# Fitting an antibody to an acidic patch on a DUF4926 domain

How does an antibody grip a surface where glutamates sit among valines, histidines and a tyrosine? Covering a carboxylate strips away its water, so polar partners must accompany any nonpolar packing. This is the problem posed by our target, a bacterial DUF4926 domain-containing protein.

Target sequence: MIAEHDTVVLTTAIAEHGLQAGDVGTVVHAYPDAQAFEVEFVSGDGSTVAVVTVEAGGVRPVAGSEILHVRNLPAST

Starting antibody Fv: VH: QVQLRESGPGLVKPSQTLSLTCTVSGDSISSGKYDWNWIRQRPGRGLEWIGYIFSSGFNQYNPSLRSRIAISLETAKNQLSLRLSSVSAADTAIYYCARSKVAVIDGSVQRLFDFWGQGTLVTVSS VL: DIQMTQSPSSLSASVGDRVTITCRASHNISSKLNWYQQKPGKAPKLLIYAASTLQSGVPSRFSGSGSRTDFTLTISSLQPEDFAAYYCQQNDILPYTFGQGTRLEIK

Folding the sequences together gives this model.
């Protein structure tokens, strides 16, 4: 069960924020019955890239067998 | 059953900080069920969303006002607050607090303002 | 920001009339549109969310339709208490934005 402070992985892209499936975020709020979450995505320097509201199927927990990797953000204009 | 009530000074001088409080009854702001919003209605300009805050204290602000806004919770009093700094006549408005509910409908996240306070007029004038 | 444009800006109608108010979004917002009623001196009241879902306690004469950019609020048989301003509001992308409003006057 995904809860506040959990690390989660996007299952679908969020194009308006430049986020892709596989991007890792932190749950900053969980709505009733775990139907949706507020998820914060940060860059390597600690800046917030976005905080997005994601329905439950749009994220999953990090699996115990997974090694986390980094992705470069596209160049900003 | 839930009720929201705004309170604060009705008159604020230019360059000062506008401070408002919203008292919530019939619901707990710390339950995590809802988000708590400030929305204003300026004469001739309609409704403008100011920002919201979660029970955790995390917030989101309208970018047009972000540099001047602070929204906070006082959970012991079941209250939320708005501070808007460096006000001018353009900040004269009726200020509402509002509860928002998040629901998932057909896989789509919906956010709706289902309960509003009655509003409080704030006039910014010398 | 997503701009929300309502039409008409005002209208007059008689009790019993069918009334239609439209709302256009500058960007595709799927079905993430809410409708509010505001009577003079009162706070807005939620009527419809998710474009077509009626809020609890709202009379069934109110209905909503549309998706993507074009949305409609319909009052099937106008009542005297329906004199109010009506606002659409998108809930897709921050900042949340409202239409400029439609003032409905009972003739």
């Amino acid at each position: 069960m995904i809860a506040e402070h959990d690390t989660v992985v996007l299952t679908t892209a969020i194009a308006e924020h430049g986020l892709q499936a596989g991007d890792v975020g932190t749950v900053v709020h969980a709505y009733p019955d775990a139907q949706a979450f507020e998820v914060e995505f940060v860059s390597g320097d600690g800046s917030t890239v976005a905080v997005v509201t994601v329905e439950a199927g749009g994220v999953r927990p990090v699996a115990g067998s997974e090694i986390l990797h980094v992705r470069n953000l596209p160049a900003s204009t | 059953q839930v009720q929201l009530r705004e309170s604060g000074p009705g008159l604020v001088k230019p360059s000062q900080t506008l401070s408002l409080t919203c008292t919530v009854s019939g619901d707990s702001i710390s339950s995590g069920k809802y988000d708590w919003n400030w929305i204003r209605q300026r004469p001739g300009r309609g409704l403008e969303w100011i920002g919201y805050i979660f029970s955790s204290g995390f917030n989101q602000y309208n970018p047009s006002l972000r540099s001047r806004i602070a929204i906070s919770l006082e959970t012991a009093k079941n209250q939320l607050s708005l501070r808007l700094s460096s006000v001018s006549a353009a900040d004269t408005a009726i200020y509402y607090c509002a509860r928002s509910k998040v629901a998932v409908i057909d896989g789509s996240v919906q956010r709706l303002f289902d309960f509003w306070g009655q509003g409080t007029l704030v006039t910014v004038s010398s | 920001d997503i701009q929300m444009t309502q039409s008409p800006s005002s209208l007059s109608a008689s009790v019993g009339d069918r009334v239609t108010i439209t709302c256009r979004a500058s960007h595709n917002i799927s079905s993430k549109l809410n409708w509010y009623q505001q009577k003079p001196g009162k706070a807005p009241k939620l009527l419809i969310y998710a474009a077509s879902t009626l809020q609890s306690g709202v009379p069934s004469r109110f209905s909503g339709s549309g998706s993507r950019t074009d949305f409609t609020l319909t009052i099937s048989s106008l009542q005297p208490e329906d004199f109010a301003a009506y606002y659409c509001q998108q809930n897709d992308i921050l900042p949340y934005t409202f239409g400029q409003g439609t003032r409905l006057e009972i003739k």

Nothing here is measured: both structures and outcomes come from computational prediction. Numbering runs sequentially along each chain. Antibody residues carry their chain's name, and all other residues belong to the target. Each variant is built on and compared with the incumbent, the best design so far.

## 1. Heavy-chain D35R/R111I

Problem: Can arginine move from CDR-H3 to CDR-H1 through D35R/R111I?

Solution: The move is predicted to be tolerated, leaving the incumbent in place. Heavy-chain Arg111 hydrogen-bonds to Tyr31 and Thr53 and forms a salt bridge with Glu38. Isoleucine cannot do this, but heavy-chain Arg35 takes over these interactions, suggesting that the cation can come from either loop.

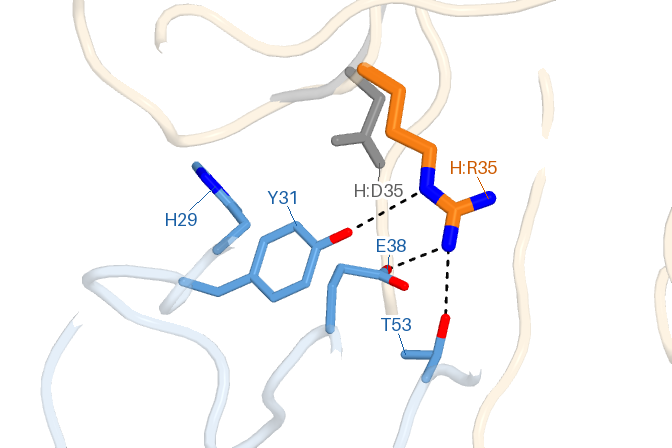
Heavy-chain D35R near Tyr31, Glu38 and Thr53, with the old side chain gray, the new one orange and target residues blue. These views use one predicted model apiece and draw its polar contacts as dashes; some don't hold up in repeat predictions, and the text doesn't count them.

## 2. Heavy-chain V102S/V109L

Problem: What does V102S/V109L do in CDR-H3?

Solution: It is computed to be about neutral and is not kept. Heavy-chain Leu109 reaches Tyr31 and Ala36 and makes a backbone hydrogen bond to Glu55. Heavy-chain position 102 loses its backbone bond to Gln35, and CDR-H1 sheds contacts, so gains and losses may cancel.

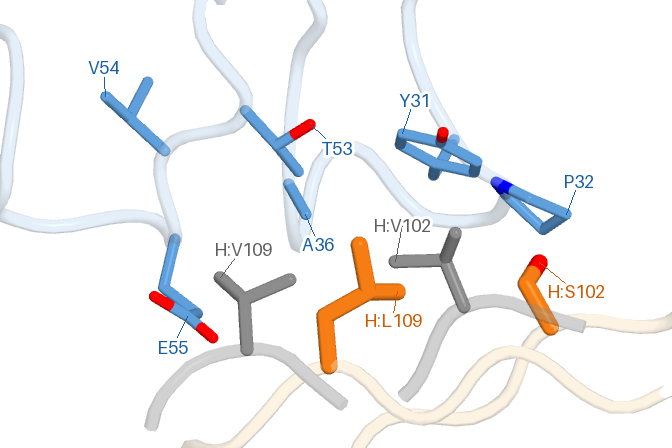
Heavy-chain V102S/V109L near Tyr31, Ala36 and Glu55.

## 3. Heavy-chain F54L/V109T

Problem: How does F54L/V109T, spanning CDR-H2 and CDR-H3, fare?

Solution: It is expected to enhance affinity and becomes the incumbent. Heavy-chain Leu54 keeps phenylalanine's contacts with His29 and Glu38 and adds Val28. Heavy-chain Thr109, valine's shape with a hydroxyl, hydrogen-bonds to the Thr53 backbone and adds packing against Val54. Either edit could drive the gain.

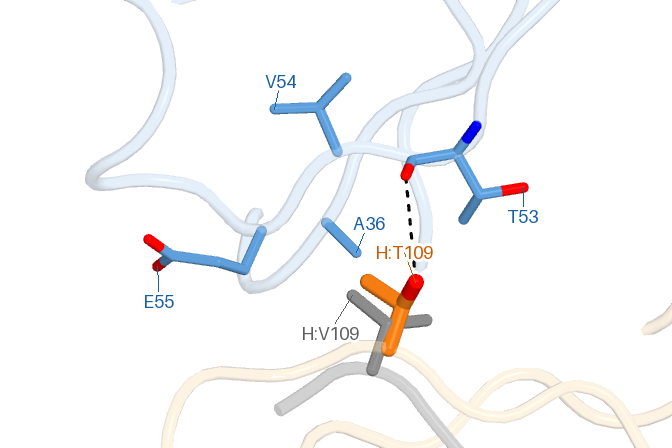
Heavy-chain V109T beside Thr53, Val54 and Glu55.

## 4. Heavy-chain V104P/R111S

Problem: What follows from V104P/R111S in CDR-H3?

Solution: The pair is predicted to be severely damaging, and no reliable complex emerges. Heavy-chain Val104 had rested against Gln35 and Glu55. Proline may distort that loop, while serine removes the cation facing Glu38 with nothing to replace it.

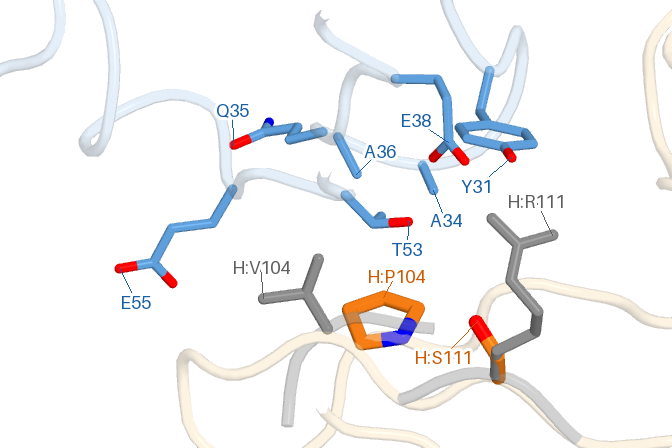
Heavy-chain V104P/R111S near Gln35, Glu38 and Glu55.

## 5. Heavy-chain G32P/Y52I

Problem: What happens with G32P/Y52I in CDR-H1 and CDR-H2?

Solution: The pair is predicted to be tolerated, and the incumbent stays. Heavy-chain Pro32 preserves glycine's backbone bond to His29. Isoleucine forfeits heavy-chain Tyr52's hydrogen bond to Glu38, which appears dispensable here.

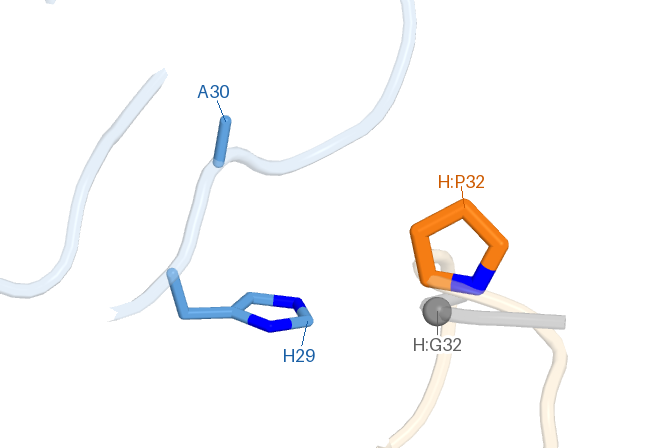
Heavy-chain G32P beside His29 and Ala30.

## 6. Heavy-chain G32T/D35Y

Problem: Does G32T/D35Y suit CDR-H1?

Solution: This variant is expected to be a much weaker binder. Heavy-chain Thr32 adds packing on His29, but heavy-chain Tyr35 only grazes Tyr31, to which aspartate hydrogen-bonded. Heavy-chain Arg111 also loses its Tyr31 bond, so the bulky ring may disturb this polar cluster.

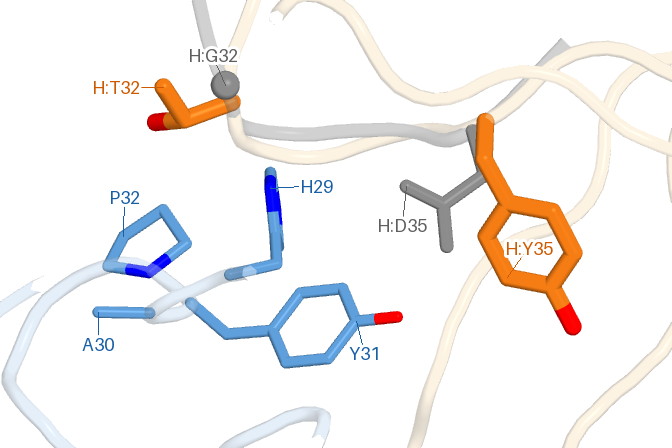
Heavy-chain G32T/D35Y near His29 and Tyr31.

## 7. Heavy-chain G32M, light-chain D92Q

Problem: What comes of G32M/D92Q in CDR-H1 and CDR-L3?

Solution: The combination is computed to be unfavorable. Heavy-chain Met32 adds packing on His29, and light-chain Gln92 replaces a like-charge encounter with Glu16 by a hydrogen bond. Both look helpful, so the contacts leave the decline unexplained.

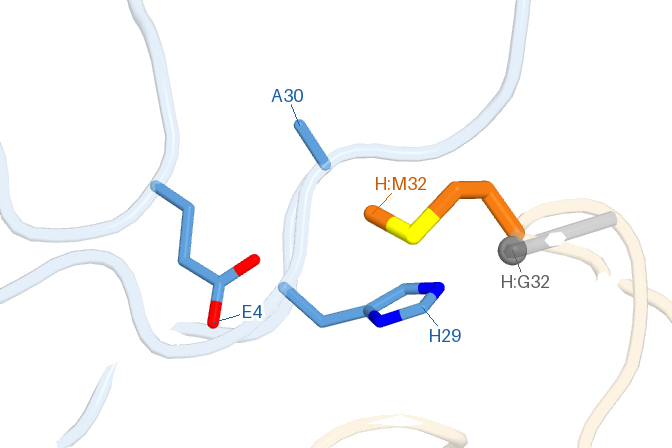
Heavy-chain G32M near Glu4, His29 and Ala30.

## 8. Heavy-chain S56T/V102N

Problem: How does S56T/V102N in CDR-H2 and CDR-H3 compare?

Solution: It is predicted to be highly damaging, with no dependable binding geometry. Heavy-chain Ser56 had only brushed Glu4 and Val28, while heavy-chain Val102 lay against Tyr31 and Thr53. Polarity alone is a poor explanation, since variant 2 tolerated serine at the latter position.

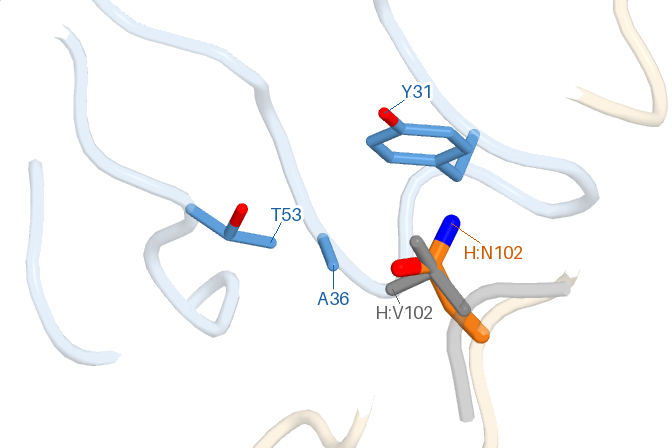
Heavy-chain V102N, laid onto the earlier design's pose, near Tyr31, Ala36 and Thr53.

## 9. Heavy-chain F58G, light-chain Y96V

Problem: What is the effect of F58G/Y96V in CDR-H2 and CDR-L3?

Solution: It is expected to reduce affinity sharply. Glycine abandons the surface that heavy-chain Phe58 covers across Val28, Glu40 and Val51. Light-chain Tyr96 only skimmed Thr53, making the lost phenyl ring the likelier cause, though neither edit is isolated.

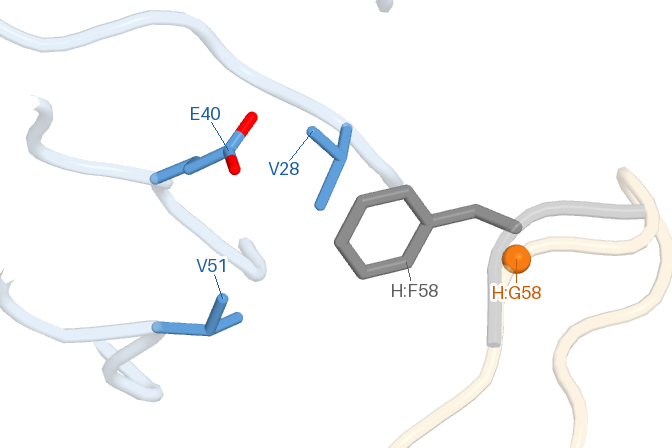
Heavy-chain F58G near Val28, Glu40 and Val51.

## 10. Heavy-chain S56Y, light-chain D92R

Problem: Where does S56Y/D92R, in CDR-H2 and CDR-L3, lead?

Solution: It is computed to be strongly unfavorable. Light-chain Arg92 gains a salt bridge with Glu16, and heavy-chain Tyr56 leans on Glu4. However, neighboring CDR-H2 residues lose contacts with Val28, Glu38 and Glu40, suggesting that tyrosine displaces the loop.

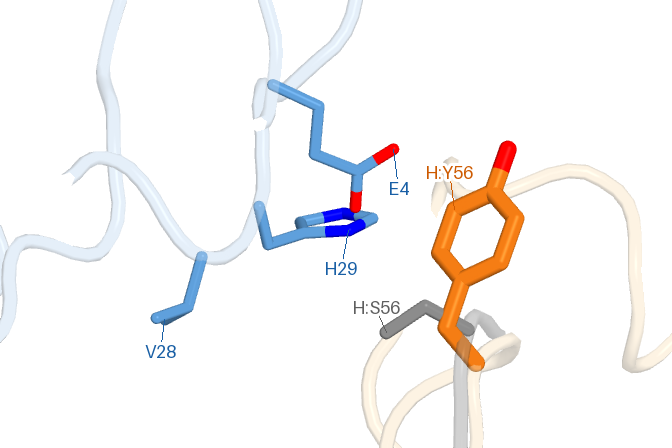
Heavy-chain S56Y near Glu4, Val28 and His29.

## 11. Heavy-chain D35I, light-chain L94Y

Problem: What does D35I/L94Y bring to CDR-H1 and CDR-L3?

Solution: A far weaker binder is expected. Heavy-chain Ile35 still touches Tyr31 but cannot hydrogen-bond to it. Light-chain Tyr94 gains a bond to Glu38 and packing on Val51, so the cost may lie in the lost polar partner or in crowding around Glu38.

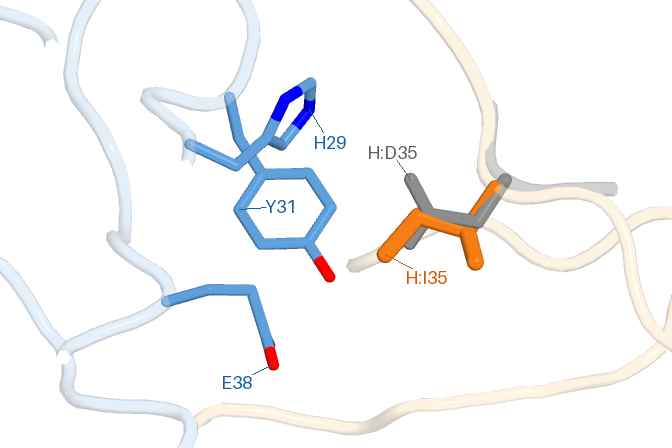
Heavy-chain D35I near His29, Tyr31 and Glu38.

## 12. Heavy-chain S56V, light-chain I93L

Problem: How do CDR-H2 and CDR-L3 respond to S56V/I93L?

Solution: The edits are expected to reduce affinity. Light-chain Leu93 keeps isoleucine's contact with Glu16 but loses His17. Heavy-chain Val56 makes only glancing contacts, and its loop loses the same interactions as in variant 10, again hinting at displacement.

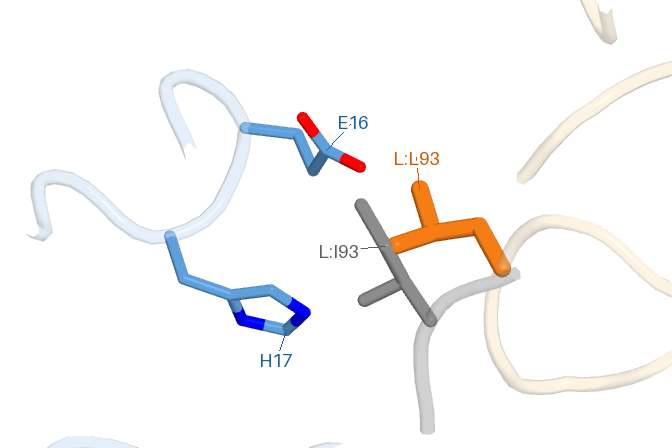
Light-chain I93L beside Glu16 and His17.

## 13. Heavy-chain Y52F/T109K

Problem: What results from Y52F/T109K in CDR-H2 and CDR-H3?

Solution: The pair is predicted to be very damaging. Heavy-chain Phe52 lacks the hydroxyl that bonded to Glu38. Heavy-chain Lys109 gives up Val54 and the Thr53 backbone bond, gaining a backbone bond to Glu55 but no salt bridge. Since variant 5 tolerated losing the tyrosine, lysine is the stronger suspect.

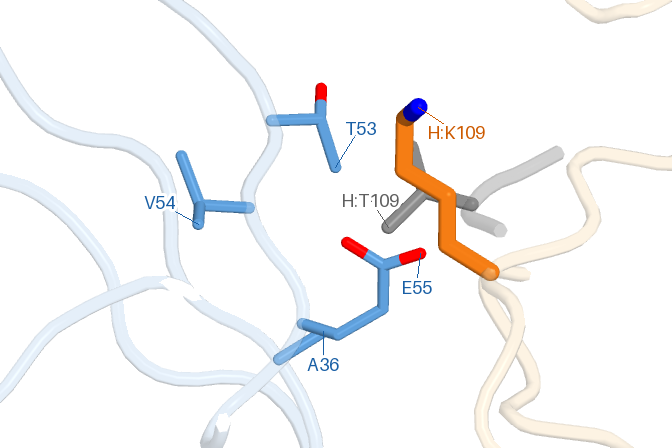
Heavy-chain T109K beside Thr53, Val54 and Glu55.

## 14. Heavy-chain T109W/R111Y

Problem: How does CDR-H3 take to T109W/R111Y?

Solution: The change is computed to be deeply unfavorable, yielding no trustworthy docked structure. Tryptophan may be too large for the spot along Thr53 to Glu55, and tyrosine cannot supply the charge that paired with Glu38.

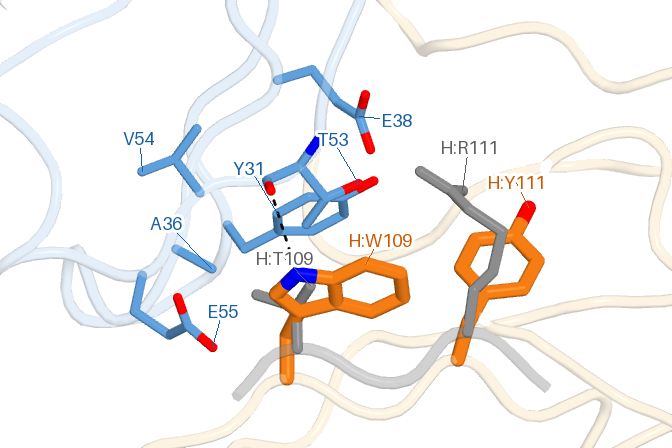
Heavy-chain T109W/R111Y near Glu38, Thr53 and Glu55.

## 15. Heavy-chain S56R/T109V

Problem: What does S56R/T109V do across CDR-H2 and CDR-H3?

Solution: It is expected to lower affinity substantially. Heavy-chain Arg56 forms a salt bridge with Glu4, while restoring heavy-chain Val109 removes the Thr53 backbone bond and Val54 packing. This fits a useful role for threonine, although arginine may share the blame.

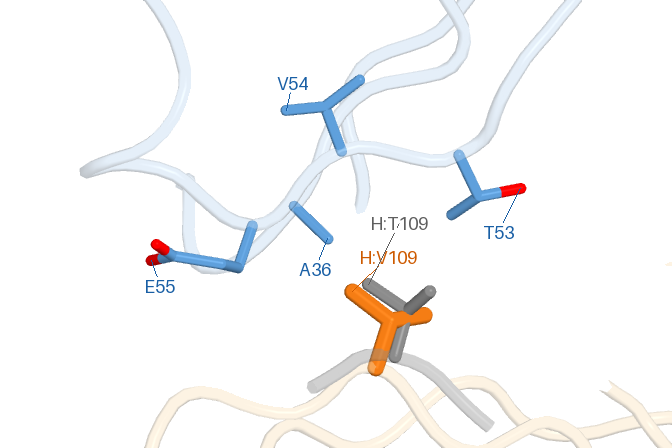
Heavy-chain T109V beside Thr53, Val54 and Glu55.

## 16. Heavy-chain L54P/S56T

Problem: What becomes of CDR-H2 with L54P/S56T?

Solution: The variant is predicted to be badly damaged, and its placement is uncertain. Proline may reshape the loop where heavy-chain Leu54 met Val28, His29 and Glu38. S56T also appeared in variant 8, which ended similarly, so it could contribute.

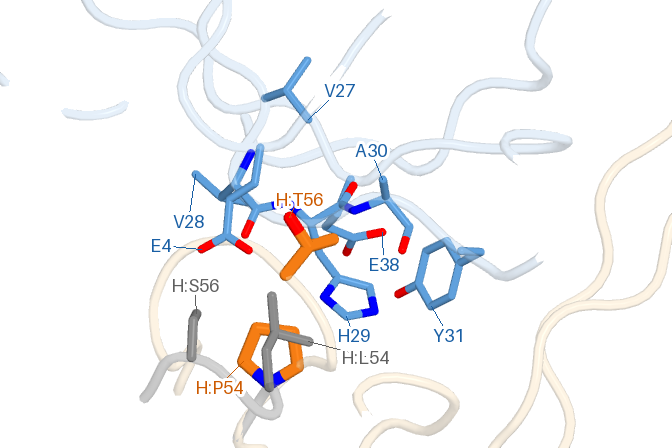
Heavy-chain L54P/S56T, laid onto the earlier design's pose, near Val28, His29 and Glu38.

## 17. Heavy-chain R111K, light-chain D92F

Problem: How does R111K/D92F in CDR-H3 and CDR-L3 perform?

Solution: It is predicted to be advantageous and becomes the incumbent. Heavy-chain Lys111 retains arginine's bonds to Tyr31, Thr53 and Glu38 and adds packing on Thr53. Light-chain Phe92 lies against Glu16 without aspartate's repulsion. Removing that charge did not rescue variants 7 or 10, and the credit here cannot be divided.

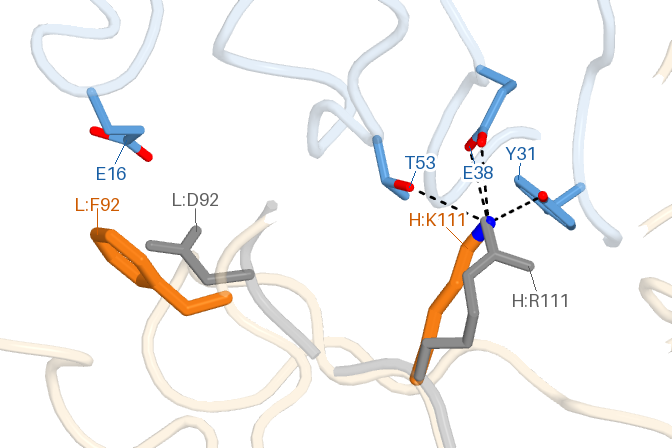
Heavy-chain R111K and light-chain D92F near Glu16, Tyr31, Glu38 and Thr53.

## What this target wants

The best design carries heavy-chain F54L/V109T/R111K and light-chain D92F. It is expected to be a much stronger binder than the start, though its modelled interface is only moderately certain.

Final antibody Fv: VH: QVQLRESGPGLVKPSQTLSLTCTVSGDSISSGKYDWNWIRQRPGRGLEWIGYILSSGFNQYNPSLRSRIAISLETAKNQLSLRLSSVSAADTAIYYCARSKVAVIDGSTQKLFDFWGQGTLVTVSS VL: DIQMTQSPSSLSASVGDRVTITCRASHNISSKLNWYQQKPGKAPKLLIYAASTLQSGVPSRFSGSGSRTDFTLTISSLQPEDFAAYYCQQNFILPYTFGQGTRLEIK

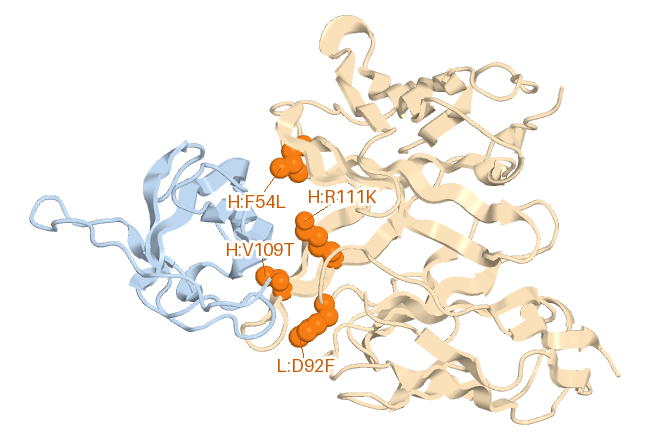
The final complex, with the target pale blue, the antibody pale orange and side chains that differ from the start as orange spheres.

At the center, the predictions favor a cation facing Glu38, such as heavy-chain Lys111, and a hydrogen-bonding partner for Tyr31 at heavy-chain position 35. Around these, they favor nonpolar cover from heavy-chain Leu54 on His29, heavy-chain Phe58 on Val28 and Val51, and light-chain Phe92 and Ile93 on Glu16 and His17. Compact heavy-chain Thr109 suits the strand from Thr53 to Glu55, although its hydrogen bond does not clearly persist in the final model.

The predictions argue against enlarging heavy-chain Ser56, removing the central cation without a replacement, or putting lysine or tryptophan at heavy-chain position 109. Salt bridges to Glu4 or Glu16 do not by themselves secure a predicted gain. Because every edit comes paired with another, these preferences remain inferences.